The target is a 3'-5' exonuclease from Flavobacteriales.

Target sequence: MYDKNKIVILDLEATCWEQNSSYQRSLSEIIEIGVCVLDINTGGITQNEGILVKPFKSEVSAFCTELTTLTQEMLDTKGVTLSEACMILREEYKTETLVWASYGEYDKKMLENQCRKWSILYPMNDNHINVKYVFLCT

Starting minibinder: NLREFVRSVAEDPNFSDRIKYALLLIALAHKLGLRGFLDDDDDDDDDDVDDERDRRFVRRLGRLIRNDASVEEIAEAILDFA

Computed backbone of the complex, before any changes:
């Protein structure tokens, strides 16, 4: 059942480095998916979770930990694979049908790129709202 | 109630700032009836965004966003407007 009153709100954290070269950006991997569901008619917010993700090859630097508070040990012990995280999004958040939103374009691009890089089925549908642009372009 | 929603979100430590930005701005866009943002149902009868007060506020928010305003600054601006 498709619920037009629900919007999935998504925010990503990824491994990062102080130097931020193009090579280092190419190594960046998702390490947390912040997600919740907003009912736009009631204002109710549900399913607020931080899905921890184990990177395939990227390491969590001290710089990254300082910015995100995430450590390699946390990801190793509590994280799921990116494939498993995408399955959670599809099954528990209905991301193949619900409109979804993020603040900025980075989260959409990063998830697309990571799914392509690691040959994982992309879990989000095409109905994405870049909430930042709604107000910048008006 | 937009005011209660804004206060509740801005003060909740369980949301990251980026989630807070998204929640606050979505709620405002829905309240103002900004078309092309939501699905086909316009449930608000504010005559869309042809009120000059609303247009000025939307421009003010755009400036705040361009200048990297904090969640608290965005929330305060919405509360003052609402």

All structures and binding effects here are computed predictions, not measurements.

## Trial 1: L23M

Is predicted binding stronger or weaker with the binder swap L23M? Much weaker. In helix 2, L23 packs against the target's I9, L38 and I45. Methionine loses L38, and new contacts from the binder's I26 and D41 do not compensate. Leucine's branched shape probably fits better. The starting sequence remains the working design, meaning the best so far.

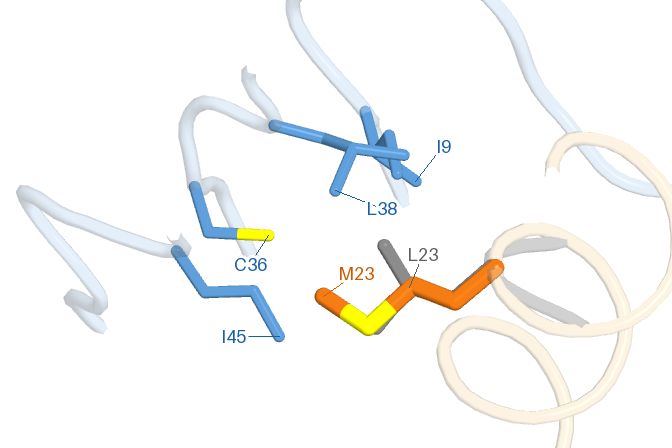
L23M beside target I9, C36, L38 and I45, with the old side chain gray, the new one orange and the target's residues blue. Here and below, any dashes link polar atoms that lie close in one sampled model; the text follows the consensus of the predictions, so the two can differ.

## Trial 2: Y21F

Does Y21F gain or lose predicted affinity relative to the working design? It loses a great deal. Y21, in helix 2, rests against the target's Y103. Removing its hydroxyl leaves no reliably modelled complex, which that contact alone does not explain.

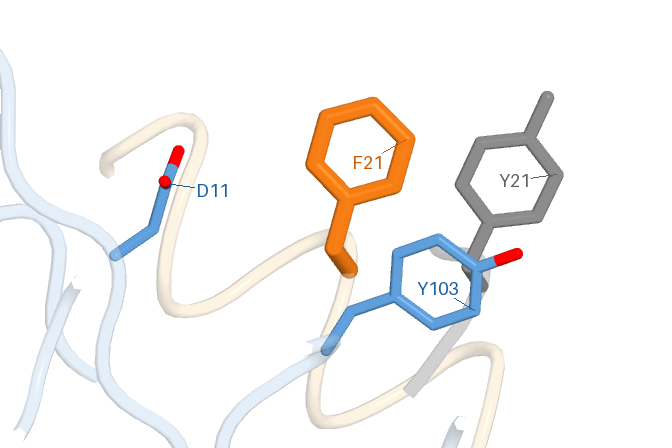
Y21F overlaid on the earlier pose, near target D11 and Y103.

## Trial 3: F5Y

Which way does predicted affinity move with F5Y? Downward. F5, in helix 1, touches the target's L38, G43 and I45, while tyrosine loses I45. The added hydroxyl probably suits this nonpolar patch poorly.

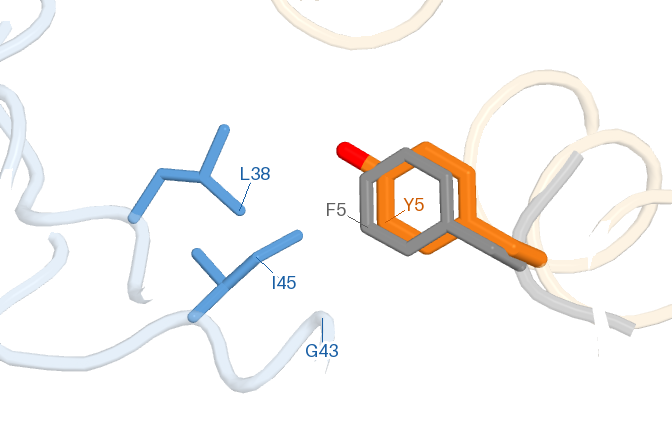
F5Y beside target L38, G43 and I45.

## Trial 4: N14H

Should N14H bind more strongly or more weakly? More weakly, by prediction. Both residues hydrogen-bond to the target's N48 through their backbone. The contact is unchanged, but the bulkier ring may sit less comfortably in this loop.

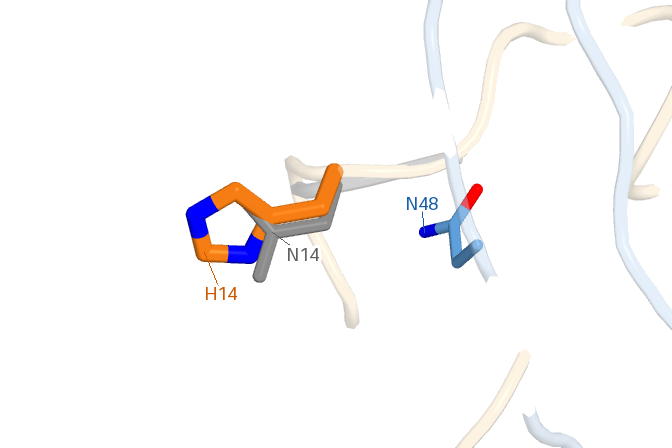
N14H beside target N48.

## Trial 5: L61W

Is computed affinity gained or lost with L61W? Lost, by a wide margin. L61, in helix 3, leans on the target's F135. With tryptophan the binder has no dependable placement, suggesting too little room for its double ring.

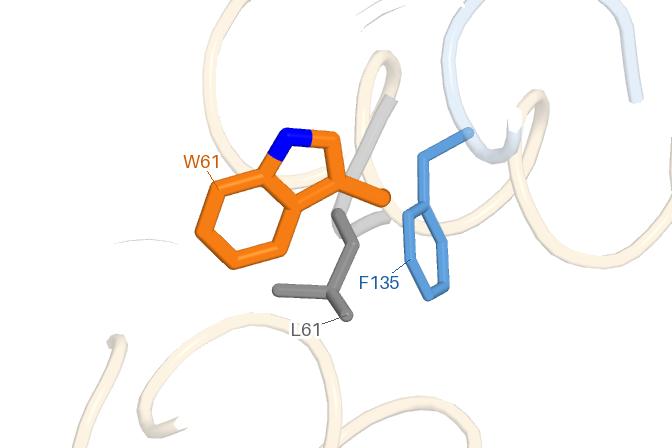
L61W overlaid on the earlier pose, near target F135.

## Trial 6: L23Y

Where does L23Y take predicted affinity? Far downward. Leucine's fit against the target's I9, L38 and I45 gives way to an uncertain binding arrangement. Tyrosine is probably too large and polar for these hydrophobic strand residues.

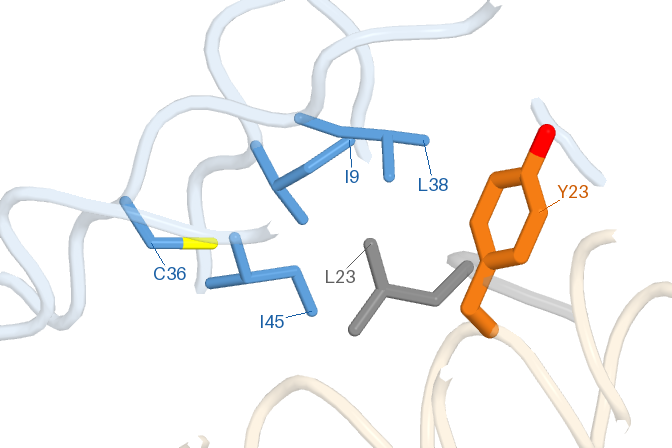
L23Y beside target I9, C36, L38 and I45.

## Trial 7: I26R

Is modelled binding stronger or weaker with I26R? Much weaker. I26, in helix 2, nestles against the target's I7, L38 and V131, and the arginine variant finds no convincing position. Burying a long, charged side chain among these nonpolar residues is likely costly.

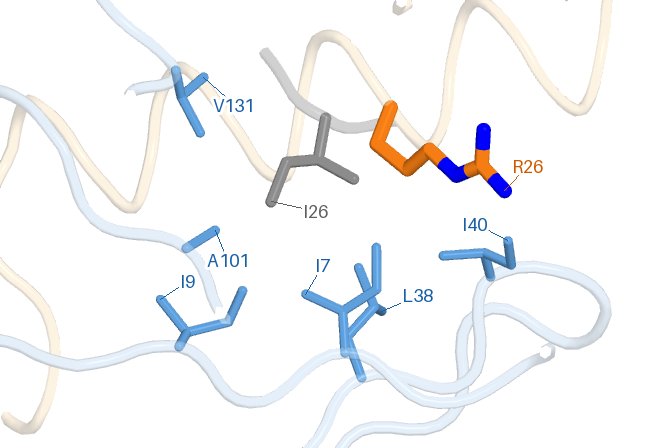
I26R overlaid on the earlier pose, near target I7, L38 and V131.

## Trial 8: L34S

Does L34S gain or lose predicted affinity? It loses heavily. The loop residue L34 covers part of the target's F135. Serine makes no lasting contact, and the binder's F37 also loses the target's I129. A small polar residue seems unable to hold this loop against the target.

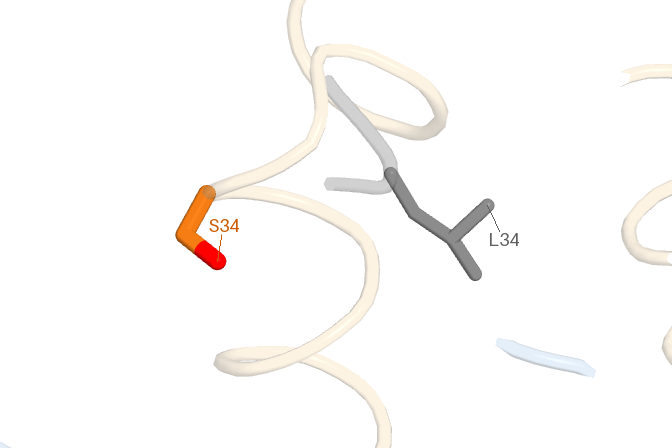
L34S with the old binder overlaid on the new pose, and no target residue close enough to draw.

## Trial 9: R18I

Which direction does computed affinity take with R18I? Steeply downward. R18, in helix 2, forms salt bridges with the target's D11 and D107 and hydrogen-bonds to the backbone of its Y103. Isoleucine can do neither, which probably explains why the complex is no longer modelled reliably.

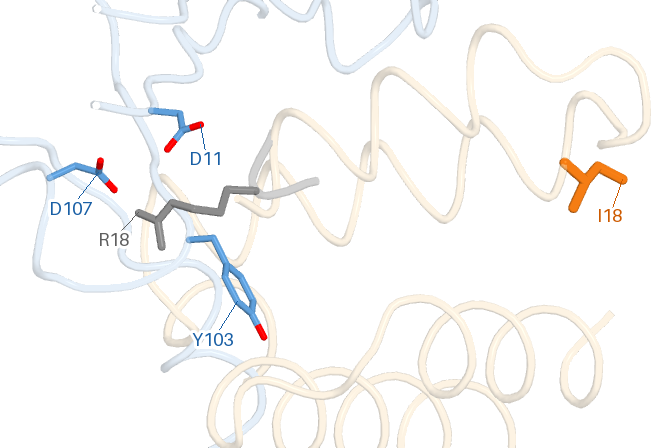
R18I overlaid on the earlier pose, near target D11, Y103 and D107.

## Trial 10: D80E

Does D80E make predicted binding stronger or weaker? Neither; it is about equal. This helix 4 position has no consistent target contact with either residue, and the charge is preserved. The working design keeps D80.

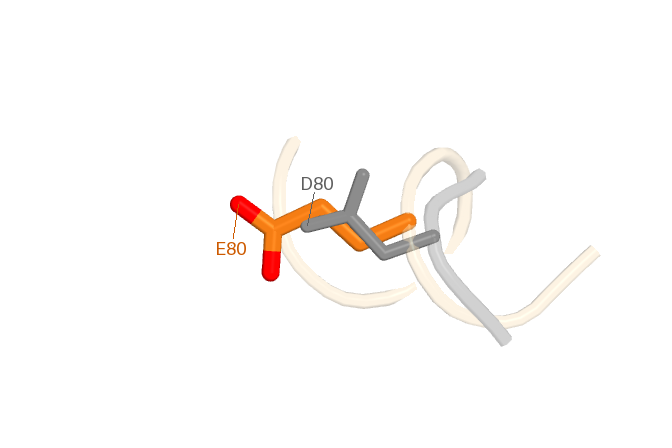
D80E, with no target residue close enough to draw.

## Trial 11: N14S

Does N14S gain or lose predicted affinity? It gains. Asparagine reaches the target's N48 through its backbone, whereas serine appears to hydrogen-bond through its side chain. A short hydroxyl group may suit the spacing of this loop. S14 joins the working design.

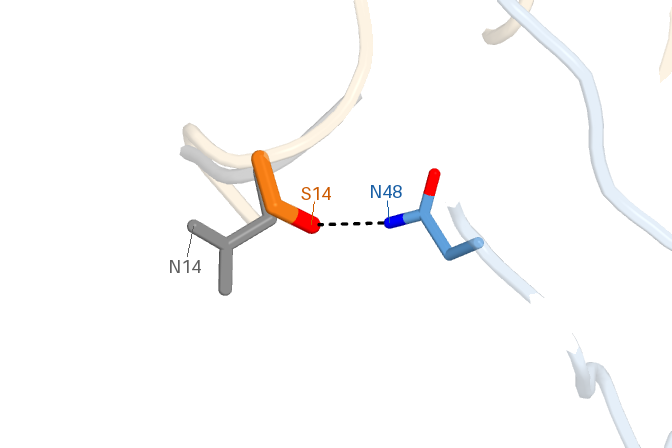
N14S beside target N48.

## Trial 12: F5R

Which way does modelled affinity move with F5R? Far downward. Phenylalanine covers the target's L38, G43 and I45, but arginine leaves the binder's placement in doubt. Together with F5Y, this suggests that the patch prefers a wholly nonpolar partner.

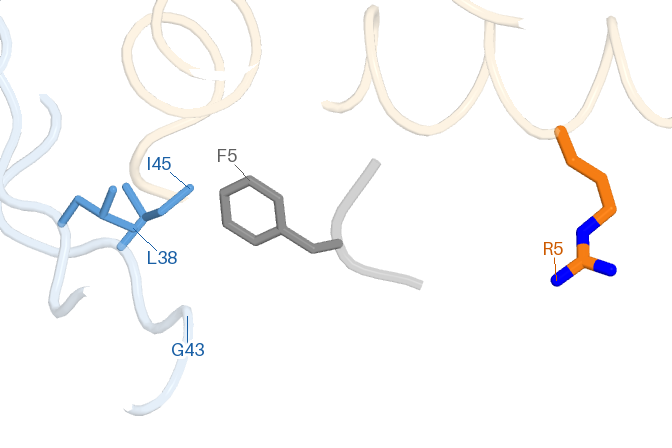
F5R overlaid on the earlier pose, near target L38, G43 and I45.

## Trial 13: S14Y

Is predicted binding stronger or weaker with S14Y? Much weaker. Serine's hydrogen bond to the target's N48 is replaced by simple packing against that residue. With histidine also faring poorly, the position seems to favor a small hydrogen-bonding residue over a ring.

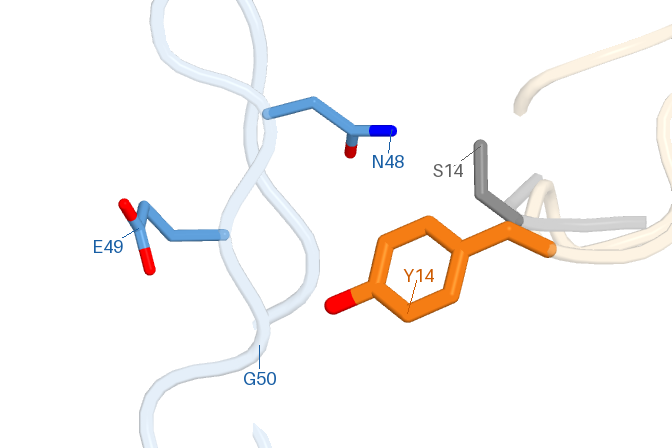
S14Y beside target N48, E49 and G50.

## Trial 14: I65W

Is computed affinity gained or lost with I65W? Lost, and substantially. I65, in helix 3, fits against the target's K132, F135 and L136. Tryptophan yields no trustworthy complex, probably because it crowds the target helix, as it may at binder position 61.

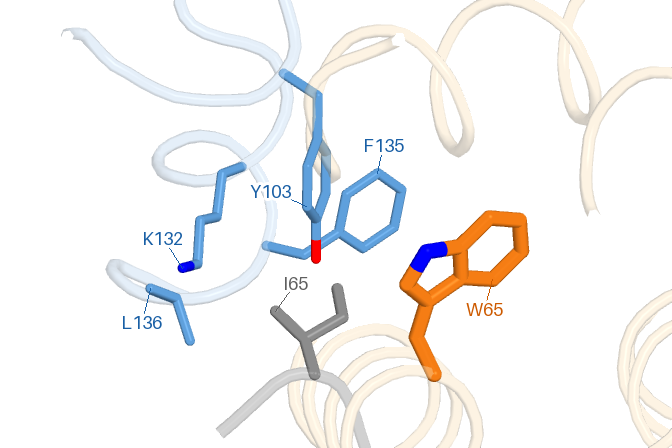
I65W overlaid on the earlier pose, near target K132, F135 and L136.

## Trial 15: L34M

Where does L34M take predicted affinity? Upward. Both side chains lie against the target's F135, so the contacts alone do not explain the gain. Methionine keeps the hydrophobic character that serine lacks, and its flexible, sulfur-containing chain may settle better against the ring. M34 joins S14 in the working design.

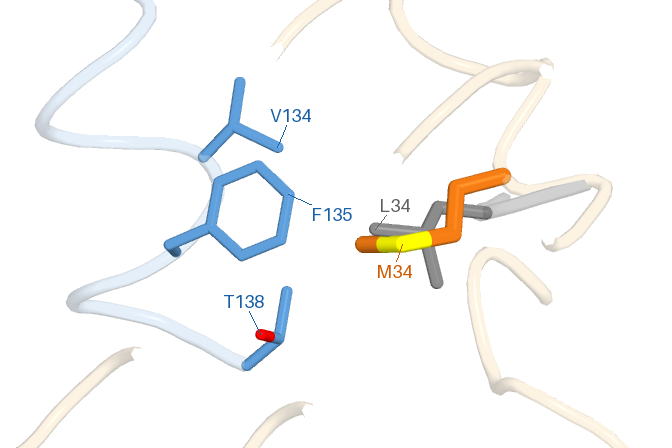
L34M beside target V134, F135 and T138.

## Trial 16: I26Y

Does I26Y make modelled binding stronger or weaker? Much weaker. In the working design, I26 meets the target's L38 and V131, while the tyrosine variant cannot be placed with confidence. Like arginine, tyrosine probably brings too much size and polarity to this site.

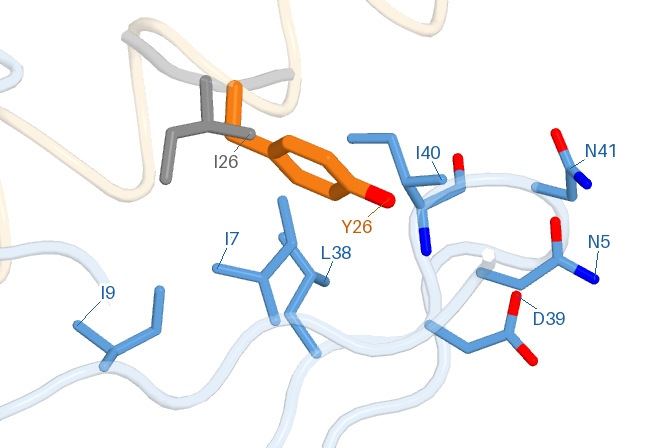
I26Y overlaid on the earlier pose, near target I7, I9, L38 and I40.

## Trial 17: Y21W

Does Y21W gain or lose predicted affinity? It loses a great deal. Tryptophan still touches the target's Y103, but the binder shifts position. Since phenylalanine also fares badly, tyrosine's particular size and hydroxyl may both matter.

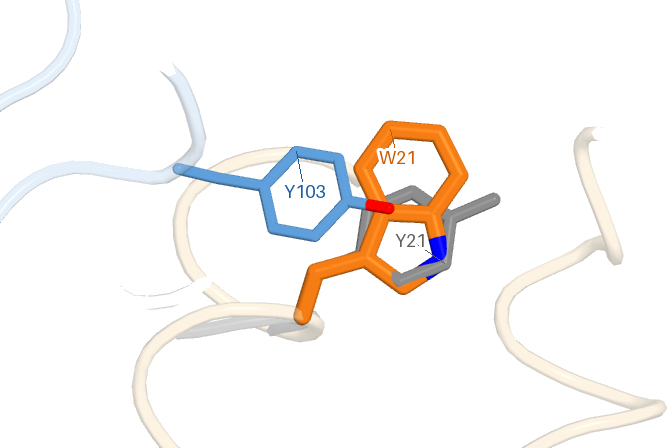
Y21W beside target Y103.

## Trial 18: R18K

Which way does computed affinity move with R18K? It stays about where it is. Lysine retains arginine's salt bridges to the target's D11 and D107 and its packing against D11 and Y103. Set beside R18I, this points to a long, positive side chain as the requirement. The working design keeps R18.

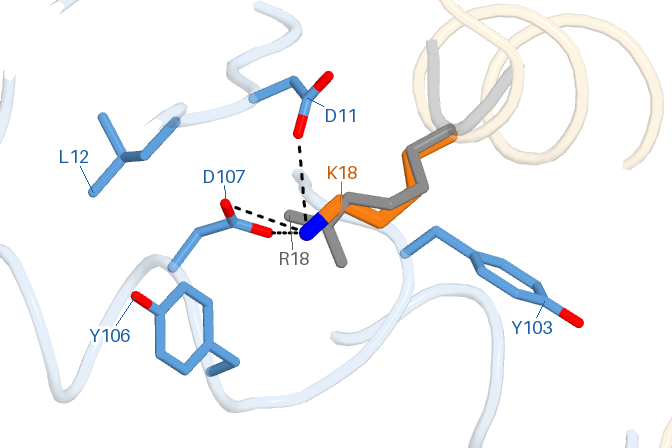
R18K beside target D11, Y103 and D107.

## Trial 19: A22T

Is predicted binding stronger or weaker with A22T? Neither; it is about equal. A22, in helix 2, only grazes the target's I9, Y103 and V131. Threonine packs against I9, A101, S102 and V131 and hydrogen-bonds to the Y103 backbone, while the binder's I19 trades the target's G34 for L10. The cost of burying a polar group may offset the added contacts. A22 stays.

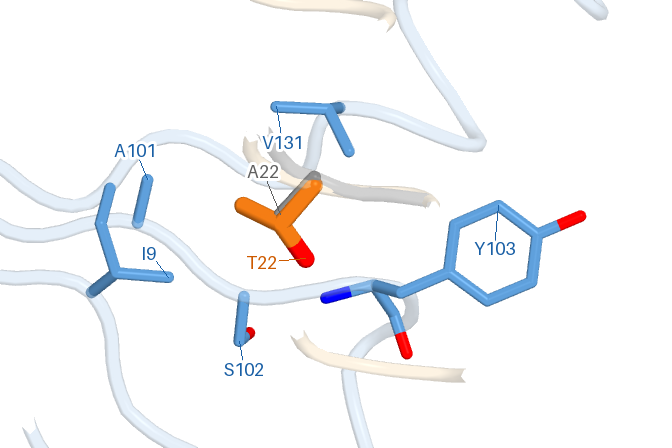
A22T beside target I9, A101, S102, Y103 and V131.

## What this target wants

The best design carries N14S and L34M. It is predicted to bind far better than the starting sequence, and its interface is modelled with confidence.

Final minibinder: NLREFVRSVAEDPSFSDRIKYALLLIALAHKLGMRGFLDDDDDDDDDDVDDERDRRFVRRLGRLIRNDASVEEIAEAILDFA

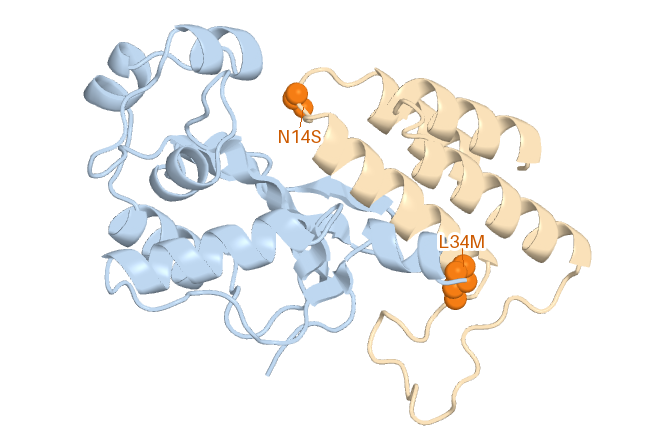
The final complex, with the target pale blue, the binder pale orange and the side chains changed from the start as orange spheres.

Helix 2 of the binder carries much of the interface. Against the target's hydrophobic surface of I9, L38, I45 and V131, the predictions favor leucine at binder position 23, isoleucine at 26 and, from helix 1, phenylalanine at 5. The target's D11 and D107 call for arginine or lysine at 18, and its Y103 pairs best with tyrosine at 21.

The target's F135 is a second hub, surrounded by the binder's L25, L28, A29, M34, V58, L61 and I65. Here the predictions favor methionine at 34, and aliphatic residues over tryptophan at 61 and 65. Beside the target's N48, they favor a small hydrogen-bonding serine at 14.

The predictions argue against charged or polar groups on the hydrophobic patches, bulky rings in place of smaller residues, and removing the positive charge at 18. Extra contacts alone, as with A22T, need not improve predicted binding.